The target is the UPF0102 protein CLV29_0643 from Actinomycetes.

Target sequence: MNRAELGQFGEDVAVRFLQAHGWTVVERNWRCRSGEIDIIARDGGLFVFCEVKARSGAGFGDPLEAVTRAKLQRLRELVGHWLGAYPGPRQVRIDAIAVIAGDDQLLLRHVRGIA

Starting nanobody, numbered sequentially along its chain: EVQLVESGGRLVRTGGSLRLSCAASGRTSGIARMGWFRQAPGKEREVVAAISIRSGSKWHADFVKGRFTISRDNAKNTVYLQMNSLKPEDTAVYYCAAFRSPAGTNWTVVYWGQGTQVTVSS

Predicted starting complex, target first:
Amino acid sequence: MNRAELGQFGEDVAVRFLQAHGWTVVERNWRCRSGEIDIIARDGGLFVFCEVKARSGAGFGDPLEAVTRAKLQRLRELVGHWLGAYPGPRQVRIDAIAVIAGDDQLLLRHVRGIA
Amino acid sequence: EVQLVESGGRLVRTGGSLRLSCAASGRTSGIARMGWFRQAPGKEREVVAAISIRSGSKWHADFVKGRFTISRDNAKNTVYLQMNSLKPEDTAVYYCAAFRSPAGTNWTVVYWGQGTQVTVSS
């Protein structure tokens, strides 16, 4: 599985995980000139913007180590841009989802409120 | 280490009913949630219903509300999907999934069954 395929798989797994918890996926891979948001979801009235990091089972460490302070700042800016297209007050949160994909085992960790 | 075995998929006529079963065995301690997904040919896998093992809280996708009901038997580590008023659009492979959250970790282990075919004829 190449890097792009691993990223897509991780996002698919993350979506299925959120859906199994009753969340609605509003949009995936939303883009603007400033960047991309992997998953935009809704848990009731709360809009949650999820950054997904996937790694193969052969890798080491927490995939979320790649979510730097700079990335979090960019995510906050992207959320602001997305909100500008949707009128009215909203509750928002930024989450991270780590996925480790192995042949026999799939691990997921959902970290709420990273920003 | 967790094995999920789906059963009950078969051919039925439009308007008919089916009950799917998914039995979990092996290291089932810590399974927090189970659910049903389906995949039709050429389409992405989509969630149908899910249930919290601890609380019994249920969730159903809008496209099956009023027709499908998830339920559980914790004593047997089994979840069911009662499917009523079946339509040809419900034709798919139905997969069971389990989400196990081992104590003392923030990780969830995700398991899939091999699927059971449901075919709804006109």

All structures and effects on binding described here are computed predictions, not measurements.

## Variant 1: F99N

Q: In the binder's CDR3 loop, F99 rests against the target's helical residues F17 and A20. What does F99N do?

A: It is predicted to weaken binding greatly, and no reliable bound arrangement emerges. A small, polar asparagine probably cannot cover this nonpolar surface as the ring does.

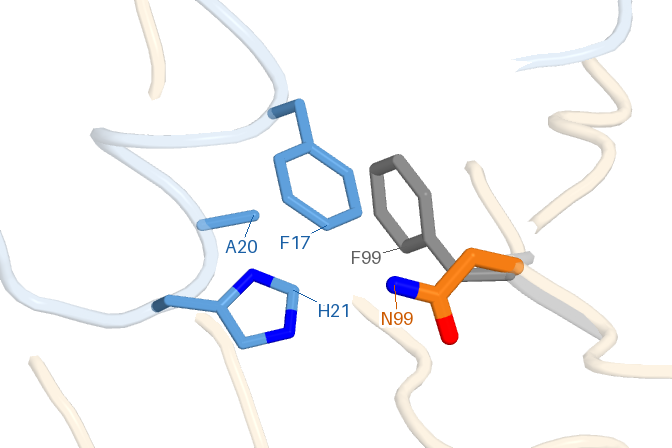
F99N overlaid on the parent's pose, with the old side chain gray, the new one orange, and target F17, A20 and H21 blue. Here and below, any dashes link polar atoms that lie close in one sampled model; the discussion ignores those that don't recur across predictions.

## Variant 2: V110S

Q: V110 in CDR3 touches target L106, and their backbones share a hydrogen bond. How does V110S fare?

A: Predicted binding is sharply reduced, leaving the binder's placement uncertain. Serine has the same backbone groups, so lost hydrophobic packing is a likely cause.

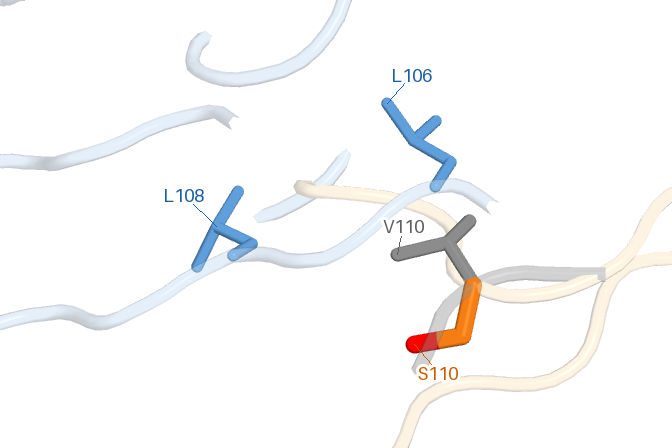
V110S on the parent's pose, beside target L106 and L108.

## Variant 3: A50Y

Q: A50 in CDR2 meets target A20. What follows from A50Y?

A: A large predicted loss follows, with no dependable model of the complex. Where two alanines meet, there may be no room for a ring.

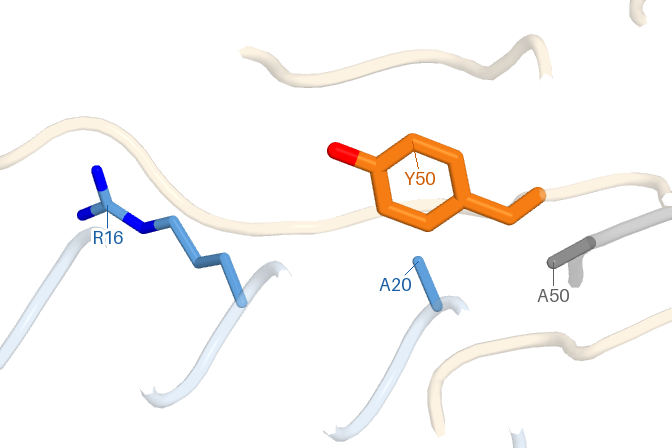
A50Y with target R16 and A20.

## Variant 4: W107Y and T108E

Q: In CDR3, W107 lies against target A98, I100, L107, L108 and R109, all in strands. Binder T108 touches target F17 and pairs its backbone with target L108. What happens with W107Y and T108E?

A: Together they are predicted to destabilize the complex severely, and its geometry is unresolved. The smaller ring, a charge beside nonpolar residues, or both could be responsible.

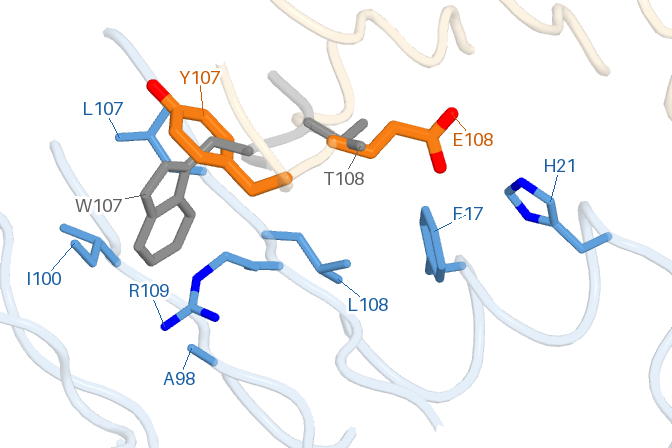
W107Y and T108E on the parent's pose, near target F17, A98, I100 and L107 to R109.

## Variant 5: I53W and K58A

Q: Neither I53 nor K58 in CDR2 contacts the target consistently. What do I53W and K58A do?

A: They are predicted to strengthen binding, and both enter the parent sequence, on which later variants are built. Neither new residue makes a lasting target contact, so the contacts do not explain the gain, and neither can be credited alone.

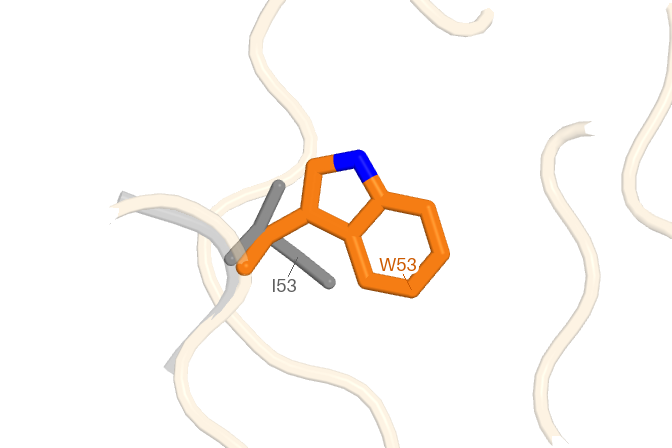
I53W, with no target residue near enough to draw.

## Variant 6: T108I and V109M

Q: Binder T108 contacts target F17 and L108, while neighbouring V109 touches target Q105 and L107. How do T108I and V109M fare?

A: Predicted binding is essentially unchanged, so the parent sequence stays. Isoleucine keeps threonine's contacts and adds packing against target L108, while methionine touches only target L107. The effects may be small or may cancel.

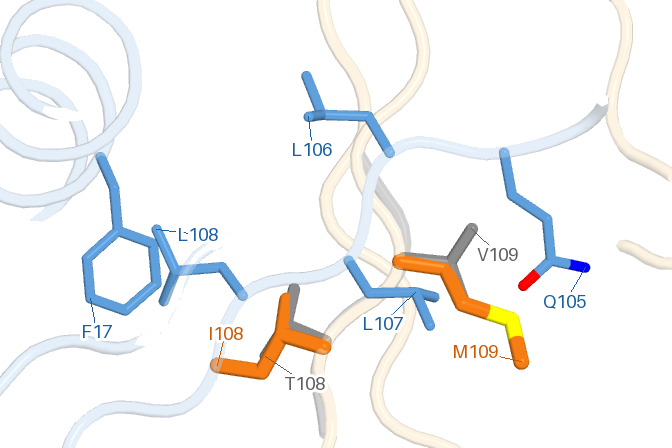
T108I and V109M with target F17 and Q105 to L108.

## Variant 7: W107E and T108D

Q: Binder W107 covers the target's strand surface, and T108 sits by target F17 and L108. What comes of W107E with T108D?

A: The pair is predicted to weaken binding drastically, and no clear docking position remains. Two negative charges are probably costly to bury against this mostly hydrophobic patch.

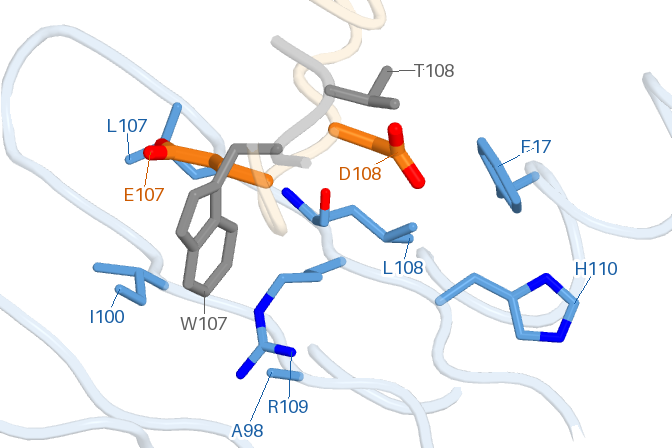
W107E and T108D on the parent's pose, near target F17, A98, I100 and L107 to H110.

## Variant 8: V109E

Q: Binder V109 leans on target Q105 and L107. What does V109E do?

A: Predicted binding is improved, and V109E joins the parent sequence. Glutamate keeps both contacts and adds a hydrogen bond to target Q105, while binder W107 now also reaches target P63. A carboxylate suits glutamine's hydrogen-donating amide, which plausibly contributes to the gain.

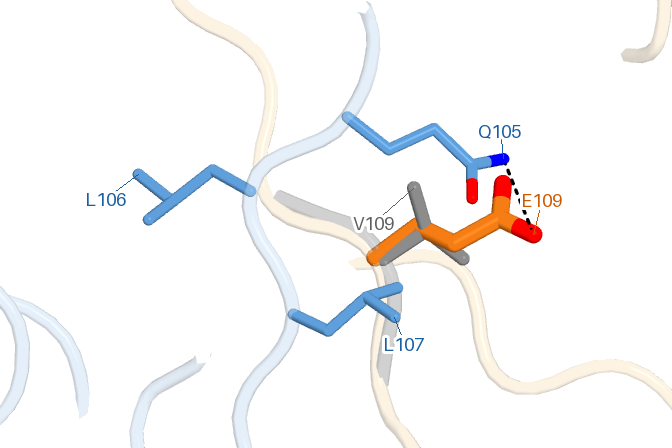
V109E with target Q105, L106 and L107.

## Variant 9: R33K and W107E

Q: R33 in CDR1 lies against target A20 and H21, hydrogen bonding to H21 and the A20 backbone. Binder W107 spans target P63 and the strand surface. What happens with R33K and W107E?

A: The predicted loss is large, with no trustworthy bound structure. Lysine may miss arginine's hydrogen bonds and glutamate lacks tryptophan's broad face, but their effects cannot be separated here.

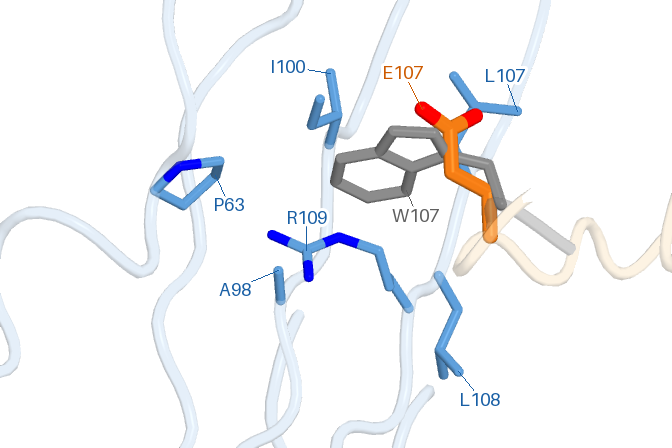
W107E on the parent's pose, near target P63, A98, I100 and L107 to R109.

## Variant 10: Y111H

Q: Y111 in CDR3 only grazes target Q105. How does Y111H fare?

A: Predicted binding is about the same, and the parent sequence keeps tyrosine. Histidine makes no persistent target contact, suggesting that this position contributes little directly.

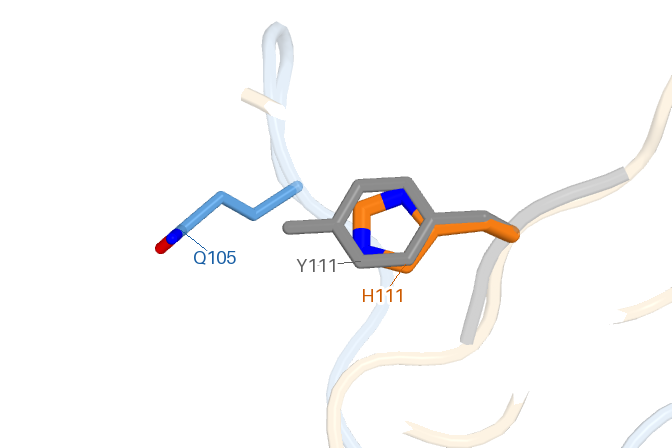
Y111H with target Q105.

## Variant 11: R33A and T108F

Q: Binder R33 hydrogen bonds to target A20 and H21, and T108 contacts target F17 and L108. What do R33A and T108F do?

A: They are predicted to destabilize the complex greatly, leaving new contacts uncertain. Alanine cannot form arginine's side-chain hydrogen bonds, and phenylalanine may crowd target F17. Either could matter.

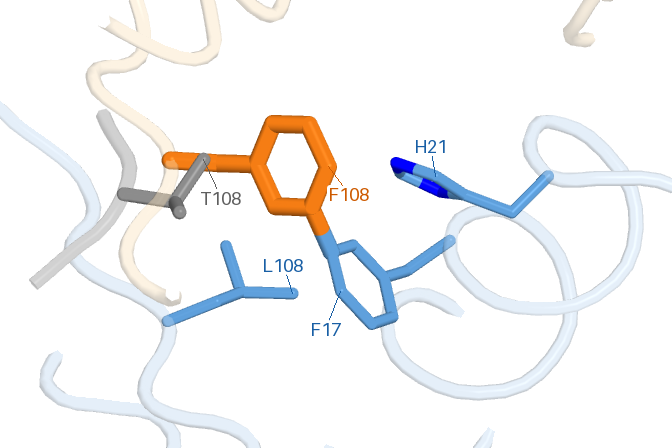
T108F with target F17, H21 and L108.

## Variant 12: E109T

Q: Binder E109 touches target Q105 and L107, hydrogen bonding to the former. What follows from E109T?

A: Predicted binding is reduced. Threonine still touches both residues, but the hydrogen bond disappears, as does the contact between binder W107 and target P63. Like valine, it is probably too short to bond with the glutamine.

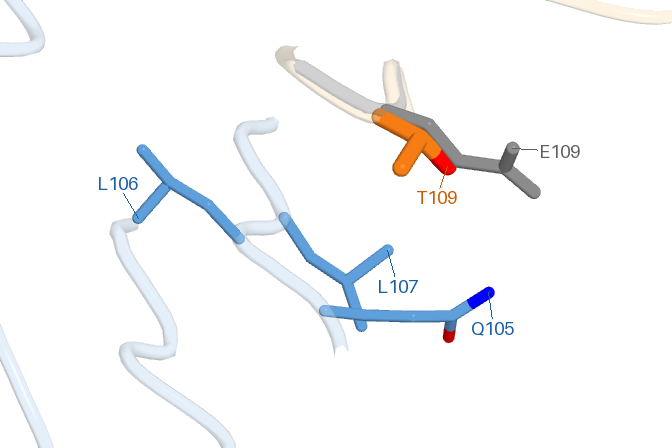
E109T with target Q105, L106 and L107.

## Variant 13: R33W and W59Q

Q: Binder R33 engages target A20 and H21, while W59 in CDR2 covers G22 in the adjoining target loop. How do R33W and W59Q fare?

A: They bring a large predicted loss, and the binder cannot be placed reliably. Disrupted arginine hydrogen bonds, the loss of a flat ring over glycine, or both may explain it.

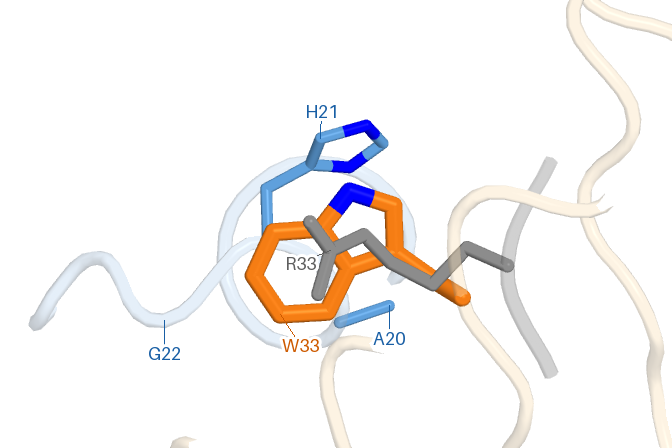
R33W with target A20, H21 and G22.

## Variant 14: W107F

Q: Binder W107 touches target P63, A98, I100 and L107 to R109. What does W107F do?

A: It is predicted to weaken binding greatly, with no convincing bound arrangement. Being aromatic is apparently insufficient, and the patch seems to need tryptophan's larger double ring.

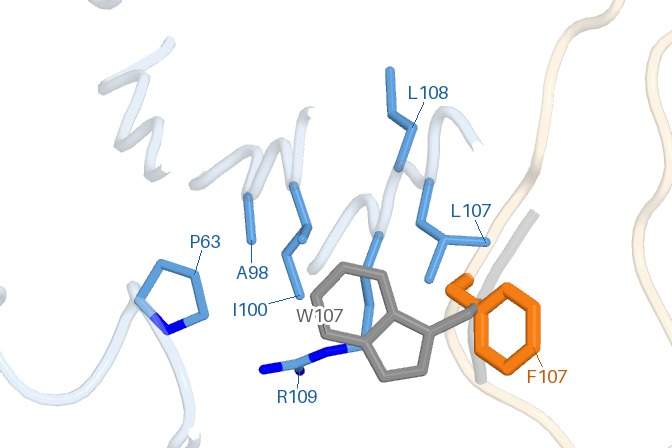
W107F on the parent's pose, near target P63, A98, I100 and L107 to R109.

## Variant 15: W107E

Q: With binder W107 on that same patch, what happens with W107E alone?

A: Predicted binding is severely reduced, and the complex is poorly defined, probably because a charge replaces a broad nonpolar surface. This replacement could suffice to explain variants 7 and 9, though their other replacements may also do harm.

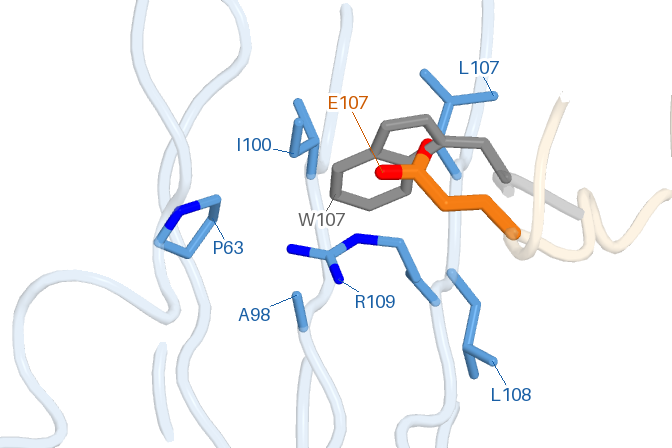
W107E alone on the parent's pose, near target P63, A98, I100 and L107 to R109.

## Variant 16: A50W

Q: Binder A50 sits against target A20. How does A50W fare?

A: It is predicted to destabilize the complex greatly. Tryptophan still touches target A20, but binder W59 loses target G22, binder W107 loses target P63, and framework W112 trades target R16 for target L106. The added bulk probably shifts the binder, consistent with the predicted loss for A50Y.

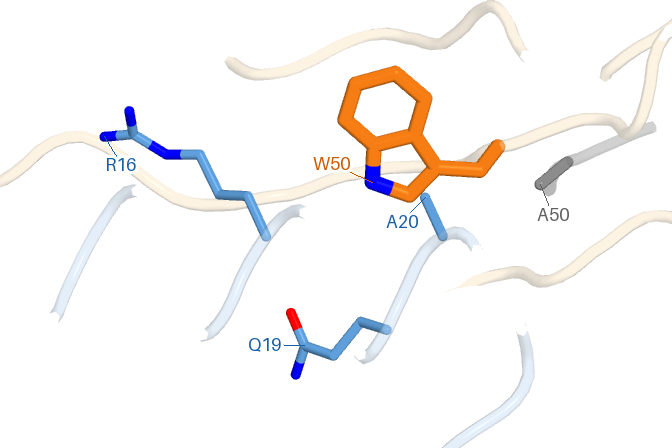
A50W with target R16, Q19 and A20.

## Variant 17: R33N and N106Q

Q: Binder R33 bonds to target A20 and H21, and N106 in CDR3 touches target R109. What comes of R33N with N106Q?

A: The pair is predicted to weaken binding. Asparagine keeps a hydrogen bond to target H21 but loses A20, while glutamine still touches target R109. Binder R45 and F99 gain packing against target R16 and H21 respectively, and binder W107 loses target P63. Asparagine's shorter reach is a plausible cause, though it is not tested alone.

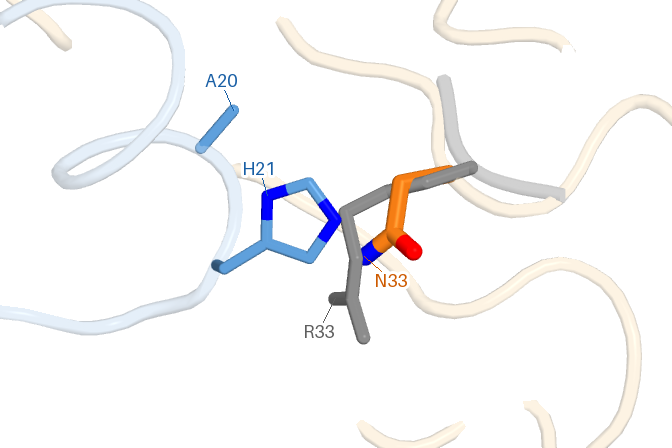
R33N with target A20 and H21.

## Variant 18: R33S and Y111L

Q: Binder R33 reaches target A20 and H21, whereas Y111 just brushes target Q105. What do R33S and Y111L do?

A: Predicted binding is greatly reduced, with no settled placement for the binder. Serine is probably too short to replace arginine's contacts, although leucine may contribute too.

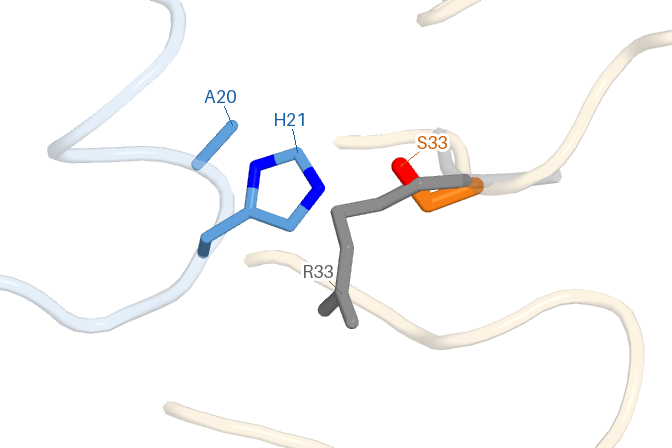
R33S on the parent's pose, beside target A20 and H21.

## The best design and what the target wants

The best design is variant 8, carrying I53W, K58A and V109E. Its predicted binding is greatly improved over the start, and its interface is modelled with confidence.

Final sequence: EVQLVESGGRLVRTGGSLRLSCAASGRTSGIARMGWFRQAPGKEREVVAAISWRSGSAWHADFVKGRFTISRDNAKNTVYLQMNSLKPEDTAVYYCAAFRSPAGTNWTEVYWGQGTQVTVSS

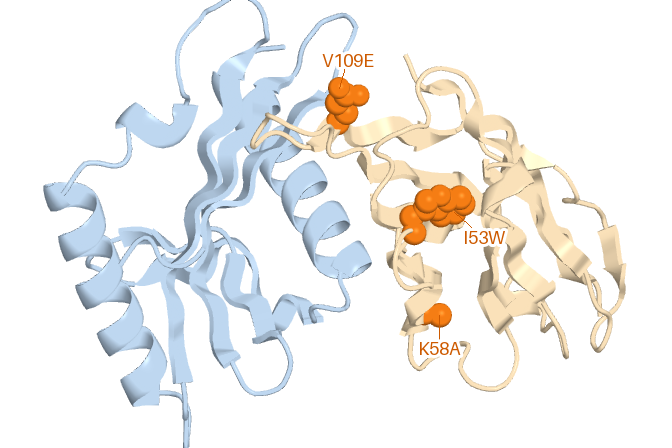
The final complex, with the target pale blue, the binder pale orange, and the side chains from I53W, K58A and V109E as orange spheres.

Along the target's strands, the predictions favor a CDR3 whose backbone at positions 108 and 110 pairs with target L108 and L106. They favor tryptophan at binder position 107, hydrophobic valine at 110, and glutamate at 109 to hydrogen bond with target Q105. Binder position 108 accepts threonine or, alongside V109M, isoleucine, and 111 accepts tyrosine or histidine.

Along the target's helix, they favor aromatic F99 and small A50 in the binder. Its long, hydrogen-bonding R33 and flat W59 also appear worth keeping, although both are replaced only in pairs. Framework F37, R45 and W112 contact target R16, and framework V47 meets target Q19, but these go untested. Binder W53 and A58 are favored together, without steady target contact.

The predictions argue against bulky rings at binder position 50, small polar residues at 99 or 110, and a smaller ring or an acid at 107.